# Binding the exposed sheet of a DUF2007 domain

The binder covers an exposed β-strand of its target, a DUF2007 domain-containing protein from Acidimicrobiales, along with the neighboring helix and loops. Nothing here comes from a binding experiment: structures and outcomes alike are predictions.

Target sequence: MGWFARRKAAGVEHEEHEEPVVIDLGLQKGFEVEYQVSRLHELGLEVFLLAQSENPRLGDLFPKHCRLYVPPADVPRVRAELEAVGLL

Starting binder, a 94-residue miniprotein: DDDDDDDEEDDRIRWAKKLLEKLLEVAPDGNWIAIYGYNVGGIRFEIRFDISPDEVRAYYNIIPTSPDADPELVEKYRKRIIKFIKDFIAKLLN

Modelled complex:
Amino acid sequence: MGWFARRKAAGVEHEEHEEPVVIDLGLQKGFEVEYQVSRLHELGLEVFLLAQSENPRLGDLFPKHCRLYVPPADVPRVRAELEAVGLL
Amino acid sequence: DDDDDDDEEDDRIRWAKKLLEKLLEVAPDGNWIAIYGYNVGGIRFEIRFDISPDEVRAYYNIIPTSPDADPELVEKYRKRIIKFIKDFIAKLLN
């Protein structure tokens, strides 16, 4: 029930733009978030991670401001998975 | 060879491209890591960008998750991912 199903069925909504829902994870260790995002992808949840860092020289061990962009239909499942692993 | 764009078969790639382009509007400065992934046909596709004001690095990975993964599907998405990466970098550097 990701983006494909909505686009095809709701073609009459005038604006067929997917409006992603942002789940703000705050400052997280990028490695931990990347691991969990990979697991979400394995579950078929097509989330997009955006992680911002002030200092790229410190690499992936330095905390980053992490946001997930999530298809609206998948938000409940994604929140549940993140809560289960302590990222929410 | 076929110039029929109808088969871009990039609904997922097109979605990721639109999202990335929108996110660049809100994050023009600083250092970013962007990761998108999805599963289709027993194959997991992952795309990663490491973005800074002076440099963009892109990585992709194609991971068969089933022994029955269709090699034609793998190659089709590999080509689409490479094109997506090139188009995105060109737009970012514009």

The binder's first strand pairs with the target's strand around L49 to S53, while its first helix lies over target F48 and L50. Each step changes the binder and is compared with the template, the best design so far.

## Contacts along the first helix and strand

Step 1 combines L20E and Y38L, and the ranking stays about level. Helix residue L20 leaves target F48, strand residue 38 leaves target E46, and the binder repositions. These contacts seem dispensable in this setting, and the template stays.

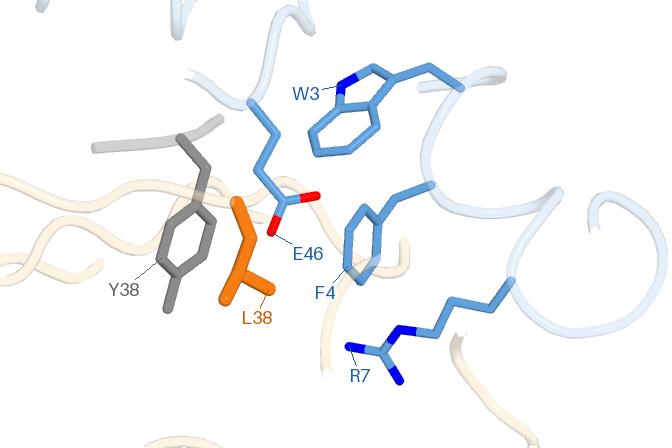
Y38L near target W3, F4, R7 and E46, with the old side chain gray, the new one orange and target residues blue. These views use one predicted model apiece and draw its polar contacts as dashes; the text goes by what most predictions agree on, which may be fewer bonds.

In step 2, N31D is predicted to be harmless, though not worth adopting. Aspartate loses touch with target P56 but keeps the backbone hydrogen bond to target S53, which probably matters more at this end of the strand.

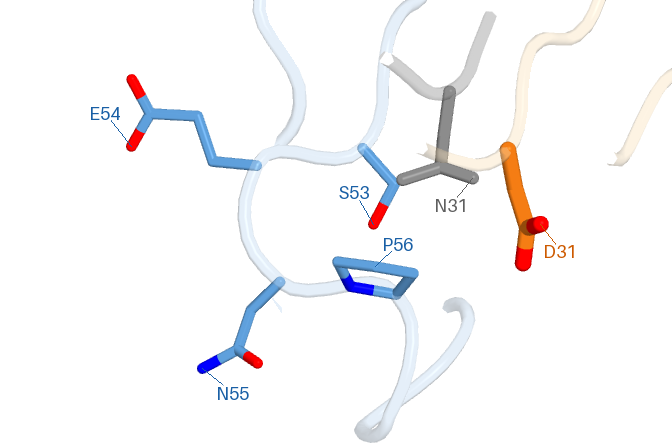
N31D beside target S53, N55 and P56.

Step 3, G37T with N39T, is expected to hurt badly. Both original strand residues hydrogen-bond to target H41, whereas the variant has no reliably modelled binding position. A branched threonine may not fit where glycine sits, but either change could be responsible.

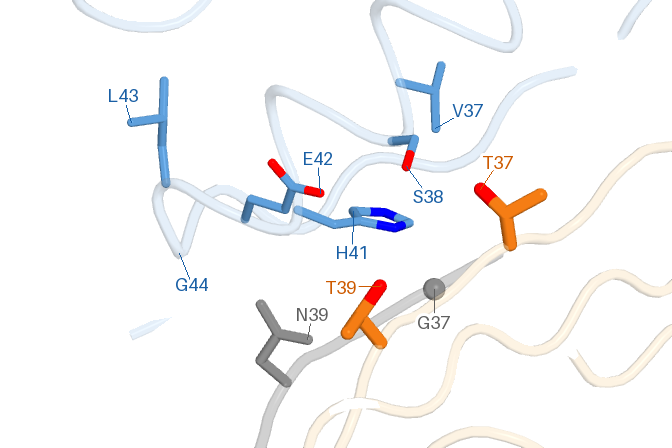
G37T and N39T near target V37, H41, E42 and G44.

L23W, in step 4, leaves the modelled interaction about as strong. Tryptophan rests on target L50 just as leucine does, and binder K22 gains a salt bridge to target E19. The extra bulk brings no clear benefit, so leucine stays.

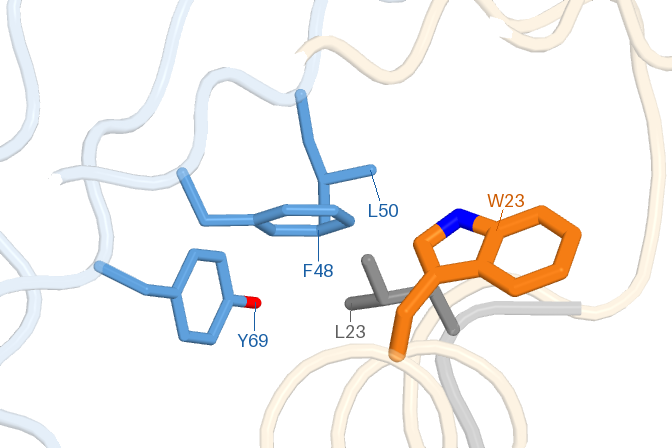
L23W near target F48, L50 and Y69.

With R12I and V40K, step 5 ranks higher and becomes the template. Helix residue 12 gives up target F4 and a salt bridge to target E46, and neither new side chain has a lasting contact.

The binder resettles, with its Y36 hydrogen-bonding to target E46 and its own E46 to target H41. Meanwhile, binder N39 loses its bond to H41, and binder R44 its salt bridge to target E42. The benefit may lie in this rearrangement and cannot be assigned to one change.

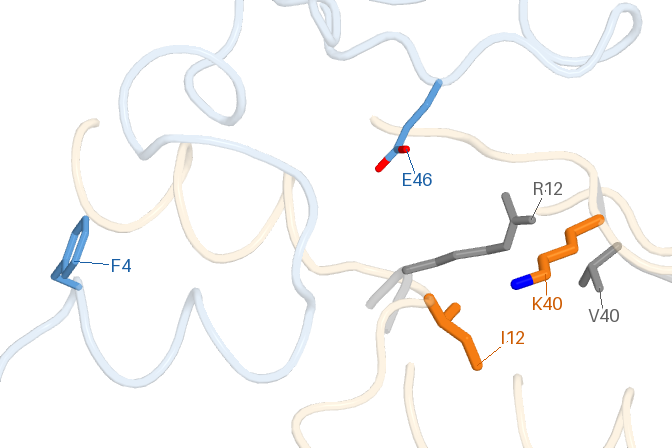
R12I and V40K with target F4 and E46.

## The paired strand and the helix beside it

Step 6 brings K18M and I35Y, and the modelled interaction gets weaker. Methionine gives helix position 18 new contacts with target F4 and H17. On the strand, tyrosine keeps its hold on target L49 but trades target E34 for V37, S38 and H41. The binder moves and loses its E46 bond to H41, possibly to accommodate the ring.

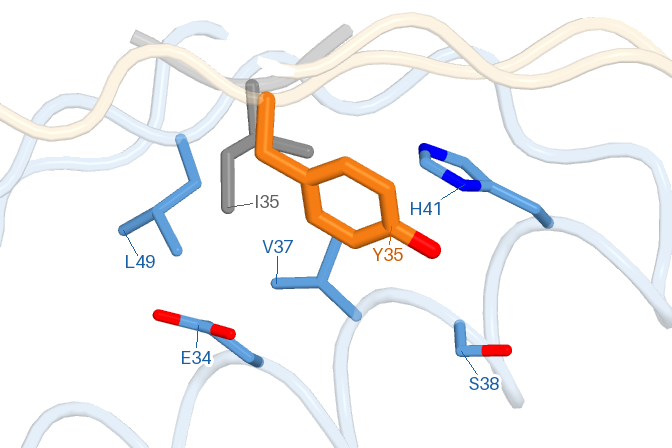
I35Y among target E34, V37, S38, H41 and L49.

I33F ranks lower in step 7. Isoleucine touches target K64 and pairs through its backbone with target A51. Phenylalanine keeps all this and also reaches target E34 and L49, so the contacts do not explain the drop. Perhaps the compact, β-branched isoleucine suits the strand better.

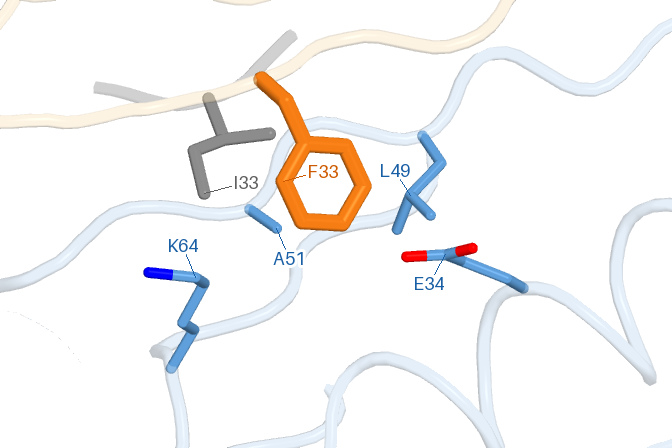
I33F among target E34, L49, A51 and K64.

Step 8, L19F, is expected to help and is carried forward. Leucine on the helix meets target P20, F48 and Y69, and phenylalanine extends that reach to P71. Binder W15, K22 and W32 also pick up target P72, Y69 and A51, respectively. A flat, nonpolar ring plausibly fits well among these prolines and aromatics.

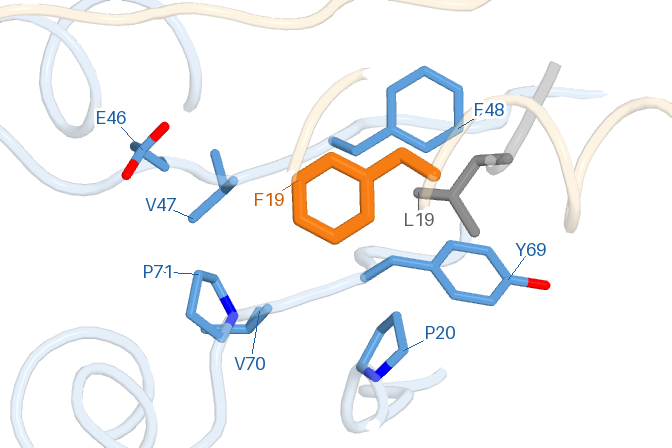
L19F with target P20, F48, Y69 and P71.

The A34E change of step 9 is predicted to be harmful. Alanine sits against target F48, whereas glutamate forms a salt bridge with target K64 but comes near the like charges of target E34 and D60. Backbone bonds now link binder residue 34 to target A51 and binder W32 to target S53, suggesting that the strand slips out of register. W32 also loses target L50.

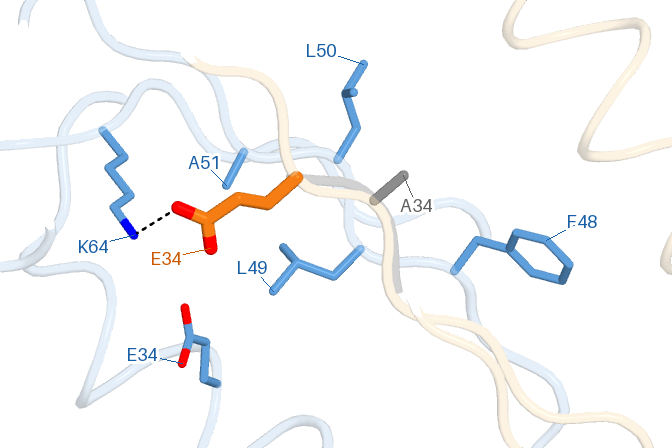
A34E near target E34, F48, A51 and K64.

## Around the target's prolines and the strand edge

Step 10 pairs W15Q with N94Q and ranks lower. The helix tryptophan spreads across target E18, E19, P20, P71 and P72, while glutamine only grazes target E46. Terminal residue 94 has no persistent contact in either form, making the lost ring the likelier cause.

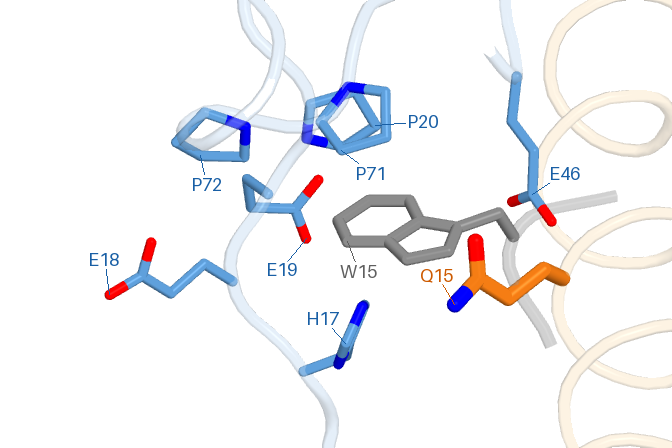
W15Q near target E18, E19, P20, E46, P71 and P72.

After W32Y and Y36T in step 11, the modelled interaction gets much weaker. Tyrosine 32 keeps target L50 and Q52 and adds a hydrogen bond to Q52, but loses target A51. Threonine 36 keeps target F48 but loses E46. Binder W15 also slips off target E18, E19 and P72, so shrinking these strand residues may unsettle the helix too.

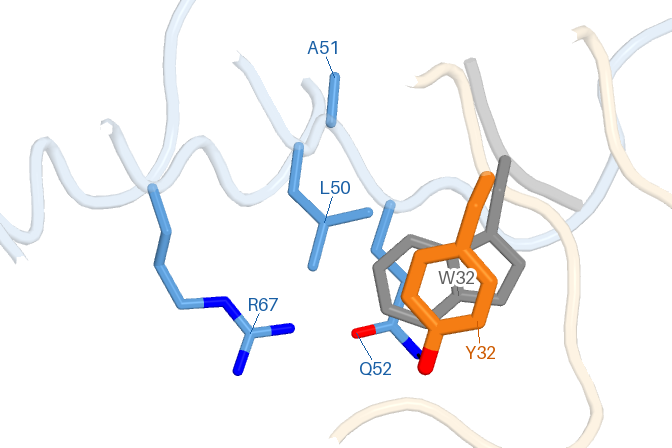
W32Y beside target L50, A51, Q52 and R67.

Step 12, F19Q plus G37D, is predicted to be very harmful. The template's contacts from F19 to the patch around target F48, and from G37 to target H41, give way to a complex that cannot be placed with confidence. A polar group on a greasy patch and a charge at the strand edge are both plausible causes.

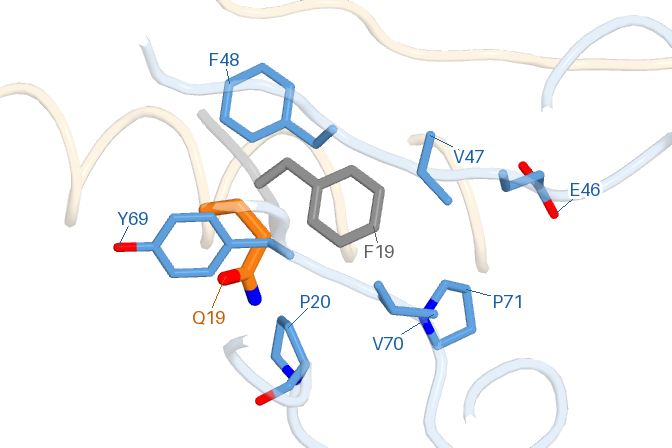
F19Q, with the variant laid onto the earlier design's pose, near target P20, F48, Y69 and P71.

Step 13 makes W15Q alone, which is expected to hurt. Glutamine merely brushes target W3 and E46, abandoning the loops that tryptophan covers. This change is therefore enough to account for the drop in step 10, probably because an amide cannot replace a broad ring against prolines.

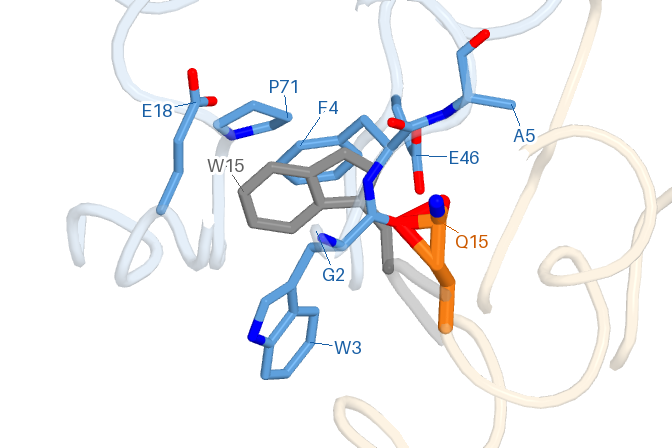
W15Q near target W3, E18, E46 and P71.

G37L and S52W rank far lower in step 14. Leucine touches target V37, H41 and V47 and forms a backbone bond with V47, while binder Y38 takes over the bond to H41. Binder N39 and R44 lose target E42. Position 52, on the second strand, stays clear of the target. Crowding at 37 would fit steps 3 and 12 too, although each includes another change.

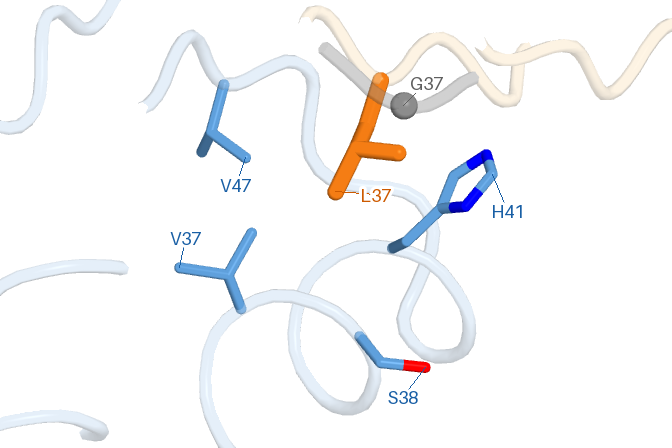
G37L among target V37, S38, H41 and V47.

## The surface around target F48

In step 15, Y36I makes the modelled interaction much weaker. Isoleucine retains target F48 but loses tyrosine's packing and hydrogen bond with target E46. The binder shifts, and its W15 leaves target E18, E19 and P20, so the damage may extend well beyond the missing hydroxyl.

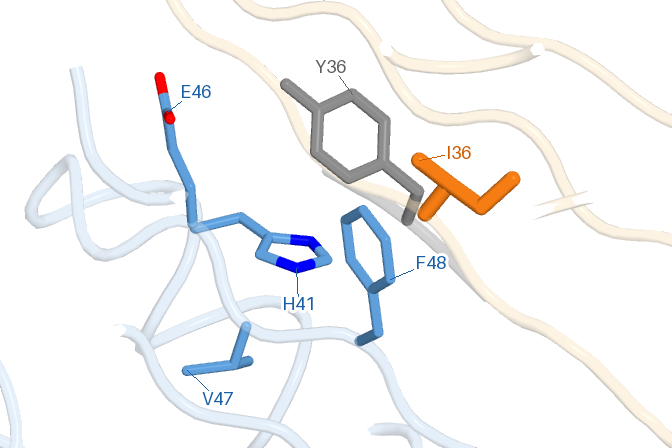
Y36I near target H41, E46, V47 and F48.

Step 16 combines F19I with Y36I, ranks higher and becomes the template. Isoleucine 19 keeps target F48 and Y69 but releases P20 and P71, and isoleucine 36 again touches only F48. This time binder I12 settles against target E46 and V47, and W15 keeps most of its footprint, although binder D11 approaches the like charge of target E18.

Since Y36I alone ranks far lower, its effect depends on position 19. The smaller side chains may together let the helix seat differently, but F19I is not tested alone.

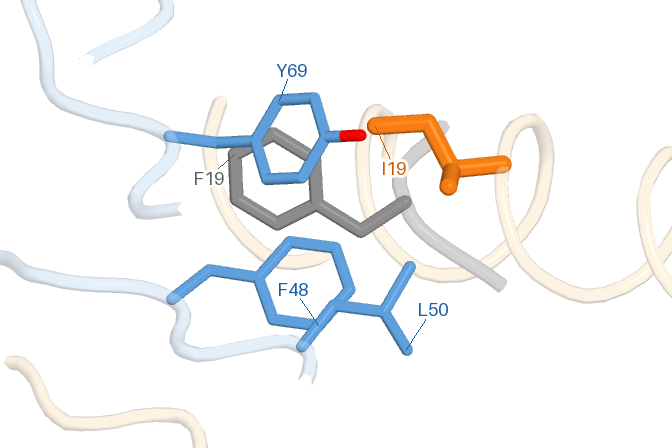
F19I, with the old binder laid onto the new pose, near target F48, L50 and Y69.

A16M, in step 17, is expected to hurt a great deal. The helix alanine lies against target F48, a contact methionine fails to keep. The binder moves, and its I12 loses target E46 and V47. There is probably too little room for a long side chain.

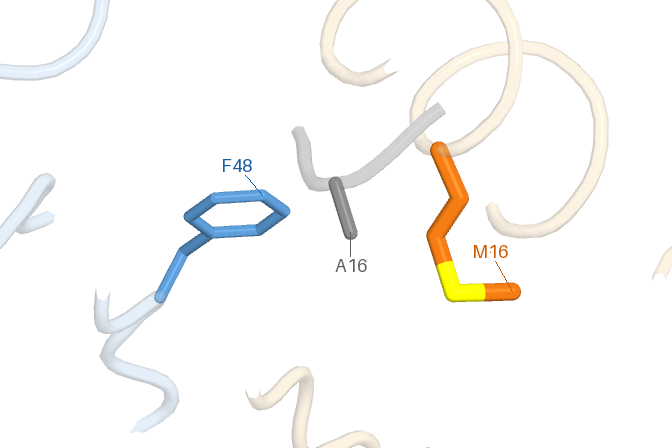
A16M beside target F48.

With L20M, step 18 ranks far lower. Methionine loses leucine's contact with target F48, and although binder A34 gains that ring as the binder moves, I12 again leaves target E46 and V47. Losing L20 is tolerated in step 1, alongside Y38L, so its importance seems to depend on the surrounding packing.

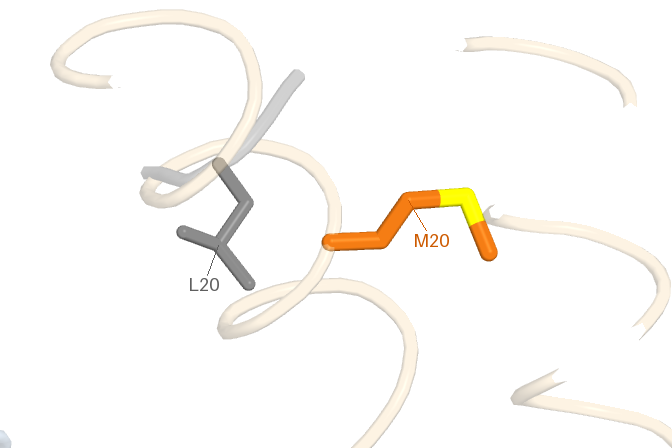
L20M, with the old binder laid onto the new pose and no target residue close enough to draw.

## What this surface asks of a binder

The best design comes from step 16 and carries R12I, L19I, Y36I and V40K. It ranks far higher than the start, and its interface is predicted with confidence.

Final binder: DDDDDDDEEDDIIRWAKKILEKLLEVAPDGNWIAIIGYNKGGIRFEIRFDISPDEVRAYYNIIPTSPDADPELVEKYRKRIIKFIKDFIAKLLN

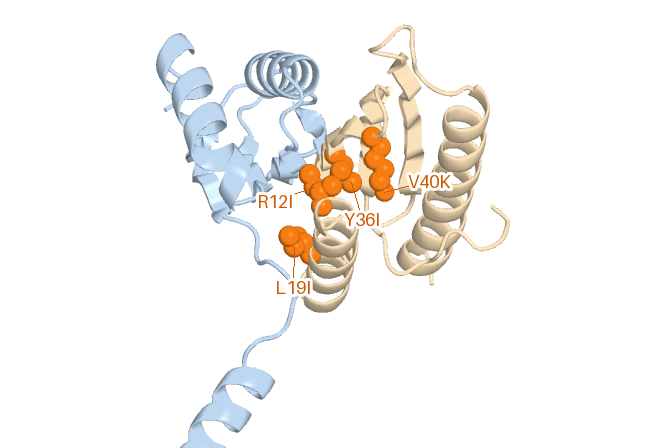
The final complex, with the target pale blue, the binder pale orange and side chains that differ from the start as orange spheres.

The predictions favor a strand held in register, with binder N31, I33, I35 and G37 pairing through their backbones with target S53, A51, L49 and V47. Isoleucine is preferred to aromatics at 33 and probably 35. Glycine is the safest choice at 37, where every replacement belongs to a pair that ranks far lower.

They also favor close, nonpolar packing around target F48 from binder I12, A16, I19, L20 and I36. Position 16 should stay small, 20 should stay leucine in this arrangement, and 19 and 36 should be chosen together. Binder W15 supplies a broad ring over target P20, Y69 and P71, while L23 and W32 cover target L50. At the rim, binder R48 forms a salt bridge with target E34.

The models argue against an acid at binder position 34, a small polar residue at 15, and bulk added simply to touch more of the target. Additional contacts often accompany a lower ranking here, so the fit of helix and strand together appears to matter most.